# Side-chain edits in a minibinder against a Nudix hydrolase domain

Target, a Nudix hydrolase domain-containing protein from Candidatus Saccharibacteria: MNVSLESVAKTLLINEKNEVLVLTIGEYKAHPEKSFTPDLPGGRVDPGETSLVAARREMNEEAGIELAEGQFTLAYTKTEFYPKEHKSVSKFLYIARIDTTPEVTVSWEHASYEWMPVENLKSLQLRSFYREAVDYCFETGLV

Starting design, a 64-residue minibinder: GEEETVEKLEQIADQVIALAKAGVDDETLEEVIRKALEKAGLPDEPSFSWVDNFVESVIFAANR

The site centred on the target's strand from Leu74 to Tyr82, together with neighbouring strands, loops and short helices. The binder's first helix lay against target Val3, Phe81, Pro83 and His86. Its third helix ran along the strand, bringing the binder's C terminus beside target Tyr76 and Tyr136.

All structures were computed, and every gain, loss or lack of change in binding was a prediction rather than a measurement. Each variant was built from and compared with the baseline, the best design up to that point. Edits always refer to binder residues.

## The central strand and the edges of the site

The first variant combined Glu3 to Ile with Ser57 to Asn. Glu3 had rested on target Pro83, while Ser57 had touched target Thr77 and Lys78 and hydrogen-bonded to Thr79. Predicted affinity fell sharply. Ile3 still met Pro83, and Asn57 hydrogen-bonded to both threonines, but binder Asn53 lost its packing against target Ser7. The larger residue at 57 may have displaced the helix, although the effects of the two edits could not be separated.

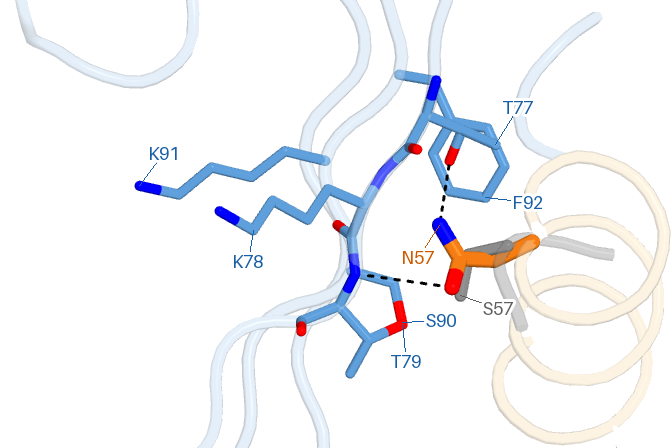
Ser57 to Asn beside target Thr77, Lys78 and Thr79, with the old side chain in gray, the new one in orange and target residues in blue. Each close-up shows one of several predicted models, with close polar atoms joined by dashes; a bond that most other predictions lack is treated as absent in the text.

Gly41 to Ile altered a loop residue that had only grazed target Met1. The modelled interface was essentially unchanged, and the baseline was kept. Ile41 found no lasting partner, so its added bulk apparently lay outside the site, though binder Pro46 gained contact with target Leu5.

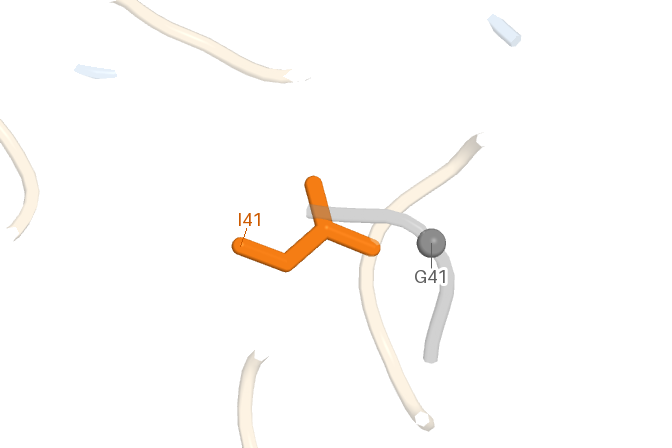
Gly41 to Ile, with no target residue near enough to be drawn.

Phe54, which lay against target Thr79 and Phe81, was changed to Asn. The predicted effect was strongly negative, and the binder could no longer be placed reliably. A small polar amide was probably a poor substitute for a ring covering this largely nonpolar patch.

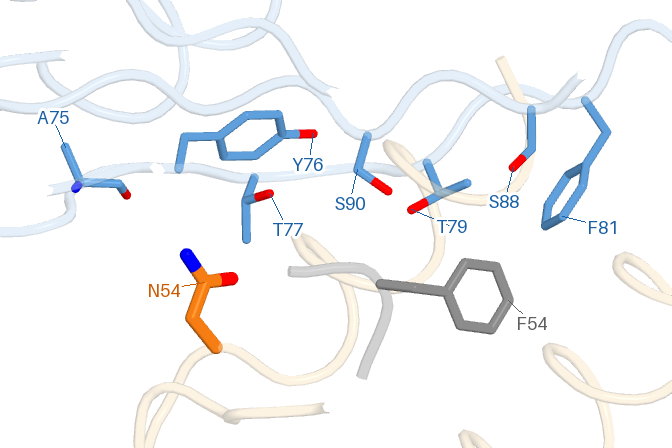
Phe54 to Asn, overlaid on the baseline pose near target Thr79 and Phe81.

Glu2 to Val replaced a residue that hydrogen-bonded to target Asn2 and touched Val3 and His86. Predicted affinity fell. Val2 kept these neighbours and reached target Met1, but could not form the side-chain hydrogen bond. The extra packing seemingly did not compensate at this partly polar edge.

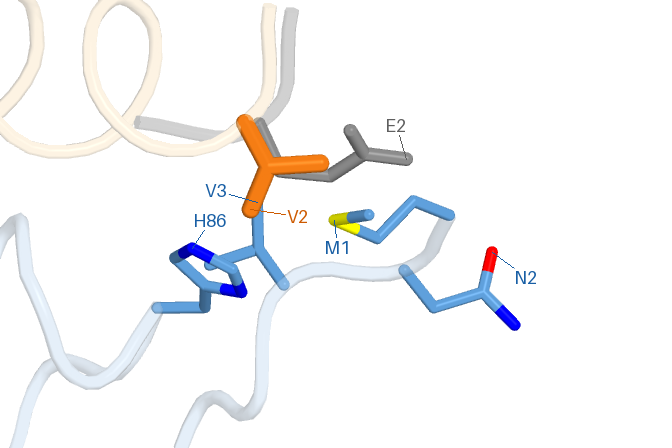
Glu2 to Val among target Met1, Asn2, Val3 and His86.

At the C terminus, Arg64 to Glu reversed the charge of a residue that hydrogen-bonded to target Tyr76 and lay against both Tyr76 and Tyr136. The modelled interface deteriorated severely, leaving no dependable pose. Arginine's long chain and flat, positive end suit aromatic rings, and a shorter acid likely could not fill that role.

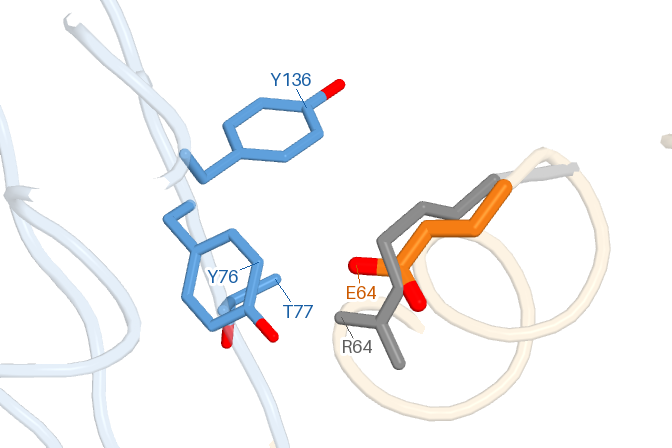
Arg64 to Glu, overlaid on the baseline pose beside target Tyr76, Thr77 and Tyr136.

Glu3 to Asp shortened the side chain resting on target Pro83 while preserving its charge. The predicted effect was neutral, and the edit was not retained. Asp3 only brushed target His86, and binder Glu2 lost its packing against the target, suggesting some play at this end of the helix.

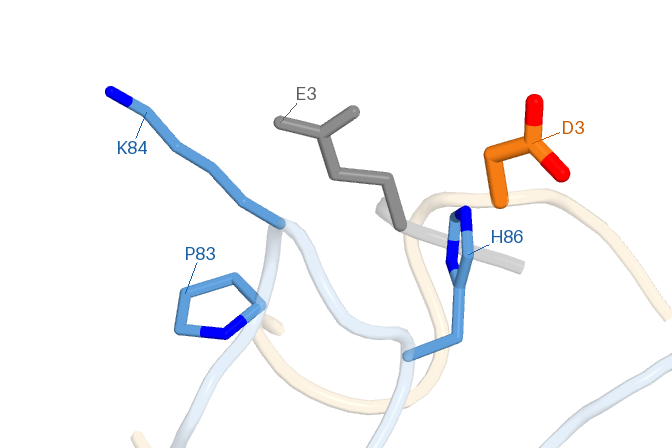
Glu3 to Asp near target Pro83, Lys84 and His86.

## Around target Phe81 and Pro83

Ser49 to Asp was paired with Phe54 to Leu. Ser49 had touched target Gly48 and hydrogen-bonded to the backbone of Glu49, and Phe54 had covered target Thr79 and Phe81. Predicted affinity dropped steeply, with no trustworthy placement of the binder. Asp49 may have been repelled by target Glu49, or leucine may have covered too little of the patch; the pairing left this unresolved.

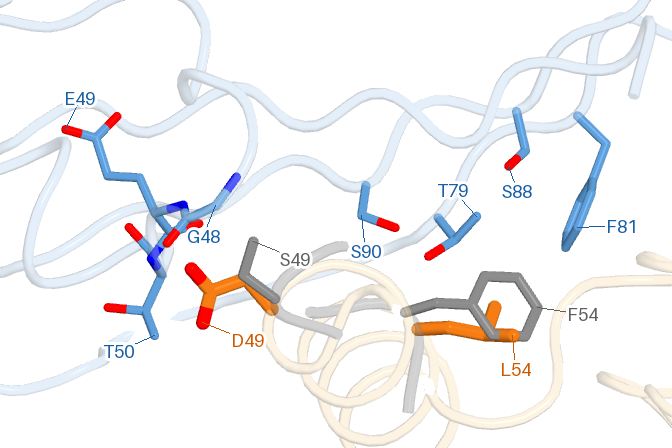
Ser49 to Asp and Phe54 to Leu, overlaid on the baseline pose near target Gly48, Glu49, Thr79 and Phe81.

Val6 to Trp enlarged a residue nestled among target Val3, Phe81, Pro83, His86 and Lys87. The predicted effect was large and negative, and the pose became uncertain. A hollow that fitted valine probably had no room for an indole ring.

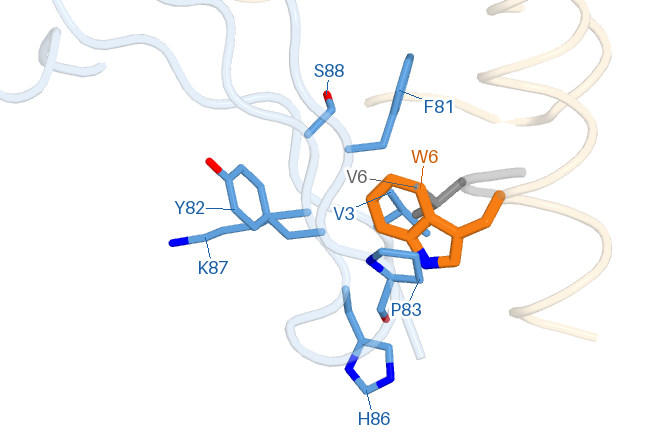
Val6 to Trp amid target Val3, Phe81, Pro83, His86 and Lys87.

Phe54 to Ser and Ser57 to Trp together exchanged large and small residues along the target strand, where the originals had spanned Thr77, Lys78, Thr79 and Phe81. The modelled interface deteriorated greatly, and no convincing arrangement emerged. Lost coverage at 54 and crowding at 57 were both plausible causes.

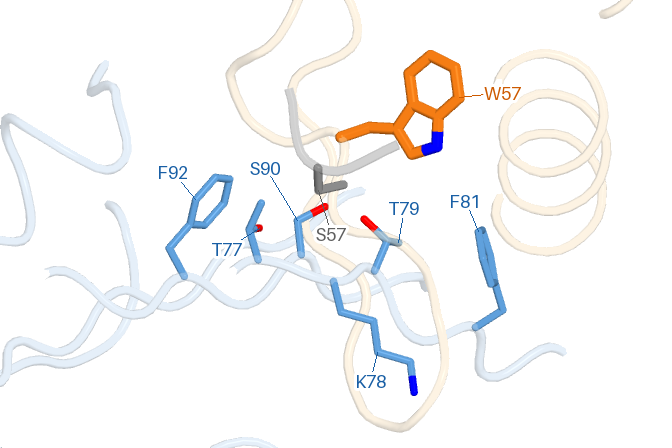
Ser57 to Trp, overlaid on the baseline pose near target Thr77, Lys78, Thr79 and Phe92.

Glu2 to Ile and Glu3 to Phe replaced the acids that contacted target Asn2, Val3, His86 and Pro83. Predicted affinity declined. Neither new residue held a stable contact with the target, so added hydrophobicity apparently brought no useful packing here.

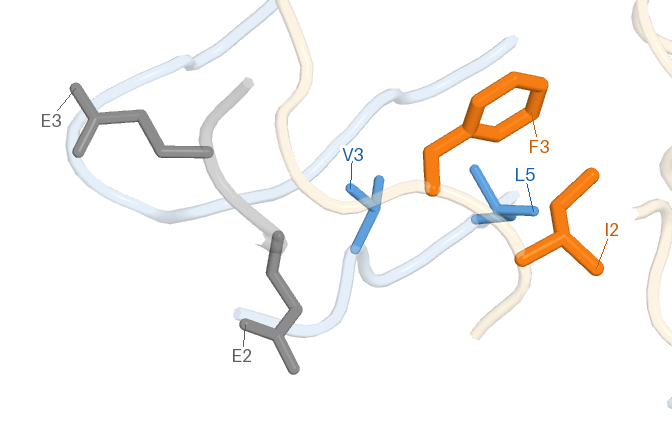
Glu2 to Ile and Glu3 to Phe near target Val3 and Leu5, with the baseline binder overlaid on the variant's pose.

## Target Tyr76 to Thr79 and the Pro83 edge

Ser57 to Asp was combined with Arg64 to Val, changing the hydrogen-bond partners of target Thr79 and Tyr76, respectively. Predicted affinity fell heavily, and the binder's position was unresolved. The variant both set a charge against the strand and removed the long side chain lying on the tyrosines, and either could have been responsible.

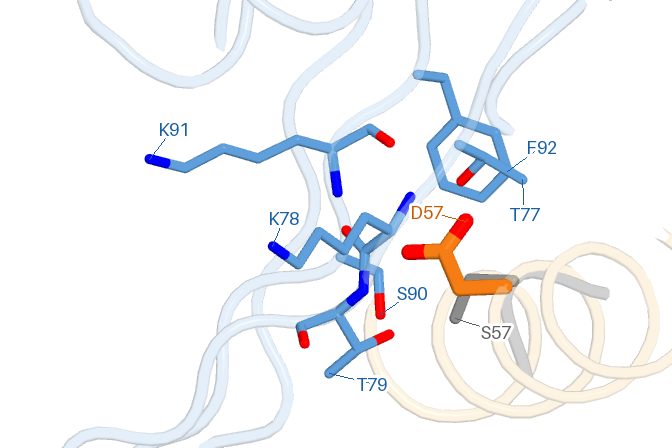
Ser57 to Asp, overlaid on the baseline pose beside target Thr77, Lys78 and Thr79.

Glu3 to Ala trimmed the residue on target Pro83 to a methyl group. Predicted affinity held level, and the baseline stood. Ala3 still touched Pro83, implying that the glutamate's carboxylate had contributed little.

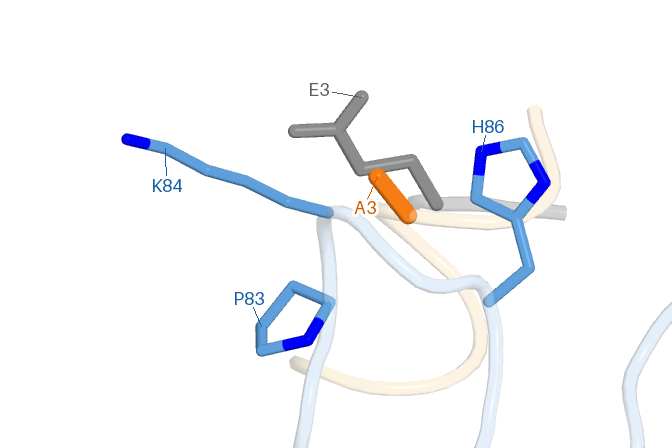
Glu3 to Ala beside target Pro83, Lys84 and His86.

Ser57 to Asp was then made alone, at the contact with target Thr77, Lys78 and Thr79. The modelled interface deteriorated markedly. Asp57 hydrogen-bonded to target Thr79 and the strand backbone and reached Phe92. However, binder Arg64 lost its hold on target Tyr76, and binder Phe60 parted from target Tyr136. As with Asn57, new local hydrogen bonds came with losses elsewhere, suggesting that anything larger than serine disturbed the seating of the helix.

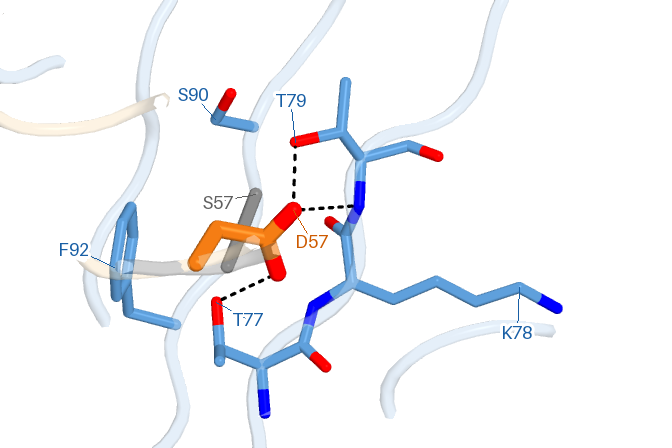
Ser57 to Asp against target Thr77, Lys78, Thr79 and Phe92.

Phe60 to Ser removed a ring that lay across target Ala75, Tyr76, Thr77 and Tyr136. The predicted effect was strongly negative, and no reliable complex was obtained. Serine presumably left this broad surface uncovered.

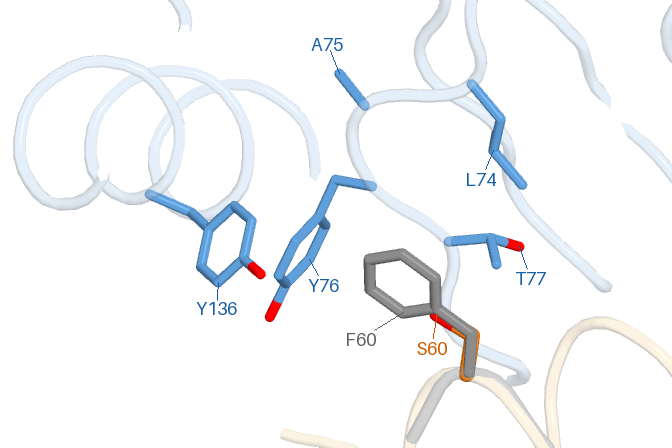
Phe60 to Ser, overlaid on the baseline pose near target Ala75, Tyr76, Thr77 and Tyr136.

## The first helix and the adjoining binder surface

Glu3 to Asp, at the contact with target Pro83, was combined with Glu30 to Ala, at a second-helix position with no persistent target contact. The modelled interface improved, and this variant became the baseline, carrying both edits forward. Asp3 touched Pro83 and hydrogen-bonded to target His86. Binder Leu37 and Phe54 gained contact with target Leu5, while binder Asn53 exchanged target Ser7 for the backbone of Glu49, and binder Ser57 left target Lys78.

Because Asp3 alone had been neutral, Ala30 probably contributed, by itself or in concert with it. Ala30 remained clear of the target, however, so its role could not be read from the contacts.

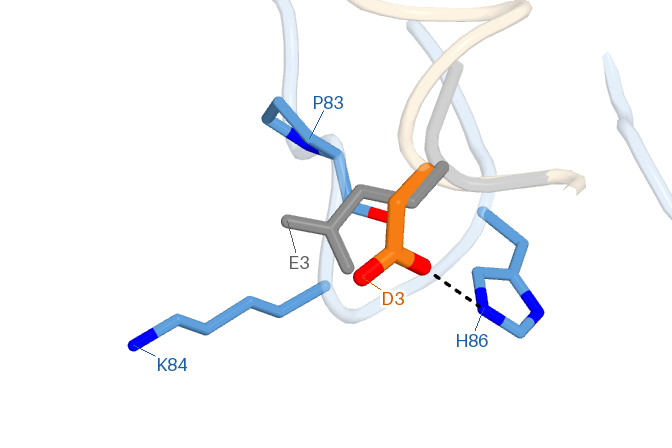
Glu3 to Asp with target Pro83, Lys84 and His86.

Glu2 to Phe and Leu9 to Tyr introduced rings where Glu2 had touched target Asn2, Val3 and His86, and Leu9 had met target Phe81. Predicted affinity fell far below the new baseline, and the pose was in doubt. Either ring may have crowded the first helix away from the target.

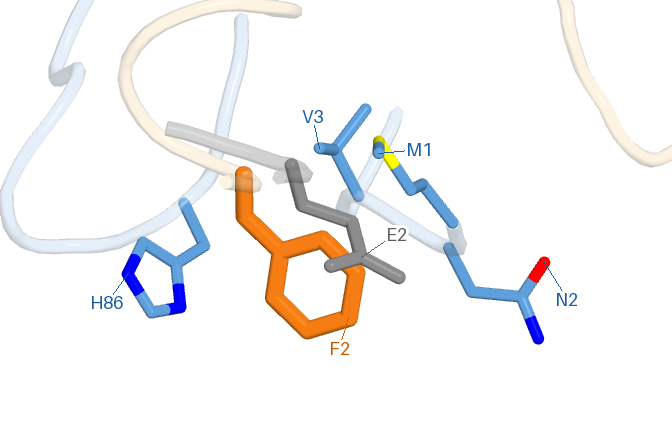
Glu2 to Phe near target Met1, Asn2, Val3 and His86.

Glu7 to Ala shortened another residue lying against target Pro83. The modelled interface deteriorated substantially. Ala7 did not stay in contact with the target, binder Asp3 also left Pro83, and binder Leu37 left target Leu5. Hydrogen bonds from binder Glu2 to target His86 and from binder Asn53 to target Ser7 did not offset this. The length of Glu7 may have helped hold the helix against the proline.

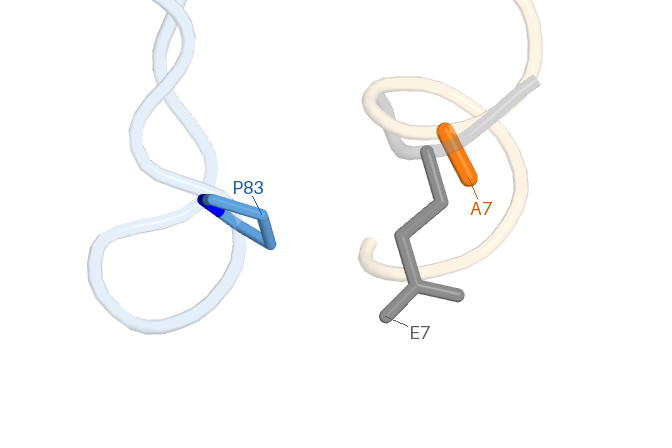
Glu7 to Ala beside target Pro83.

Asp3 to Tyr replaced the residue that touched target Pro83 and hydrogen-bonded to His86. The predicted effect was negative and large. Tyr3 lay on target Pro83 and Lys84 but made no bond to His86. Binder Leu37 again lost target Leu5, and binder Asn53 returned to target Ser7, suggesting that the bulky ring undid the new baseline's seating.

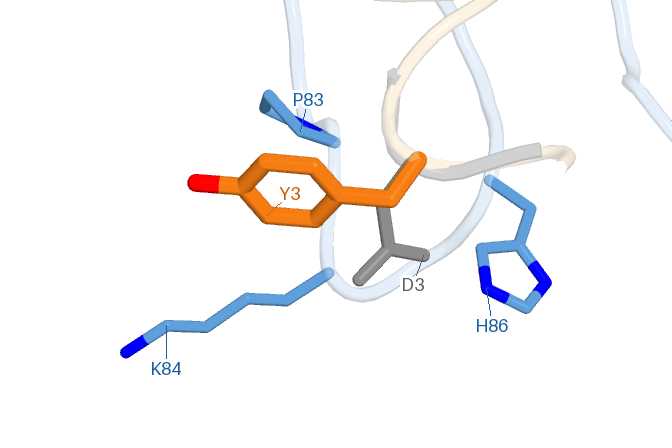
Asp3 to Tyr near target Pro83, Lys84 and His86.

Val58 to Ile lengthened a third-helix residue that had scarcely reached target Thr79. Predicted affinity rose, and the edit was kept. Ile58 packed against target Thr79 and Phe81, on the patch shared with binder Phe54. One extra carbon probably closed a gap while preserving the branched, nonpolar character of the side chain.

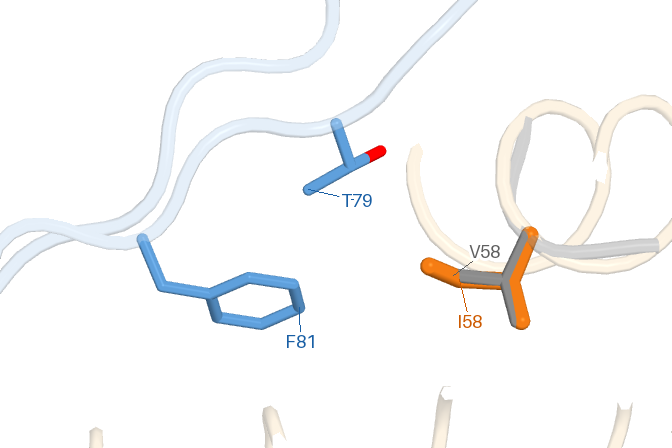
Val58 to Ile beside target Thr79 and Phe81.

## What the predictions favor at this site

The best design carried Glu3 to Asp, Glu30 to Ala and Val58 to Ile. Its modelled interface was confidently placed and much improved over the start.

Final design: GEDETVEKLEQIADQVIALAKAGVDDETLAEVIRKALEKAGLPDEPSFSWVDNFVESIIFAANR

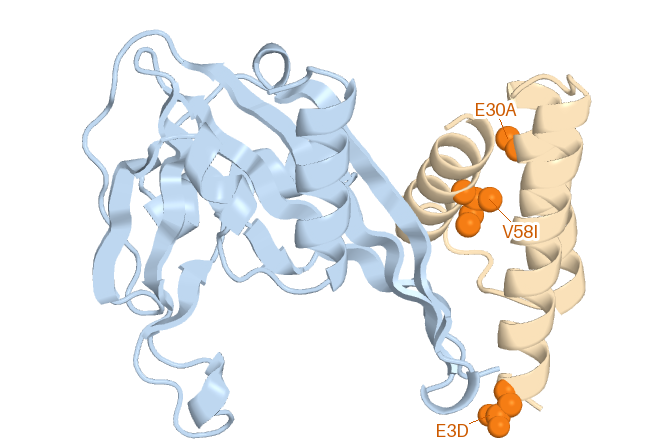
The final complex, with the target in pale blue, the binder in pale orange and side chains differing from the start as orange spheres.

The predictions favored close nonpolar coverage of the target strand. Around target Thr79 and Phe81, this meant Phe54 and Ile58 on the binder, with a compact Val6 between target Val3, Phe81 and Pro83. Near target Tyr76 and Tyr136, it meant the ring of binder Phe60 and the long, positive side chain of Arg64. Between these patches, a small hydroxyl at binder position 57 suited the target's threonines.

At the edge formed by target Asn2, Pro83 and His86, the predictions favored binder Glu2 and Glu7, along with Asp3 when accompanied by Ala30. They disfavored bulky residues at binder positions 3 and 6, small polar replacements for either interface phenylalanine, shortening of Glu7, and an acid at 57 or 64. Additional hydrogen bonds or hydrophobic surface did not suffice where contacts elsewhere were lost.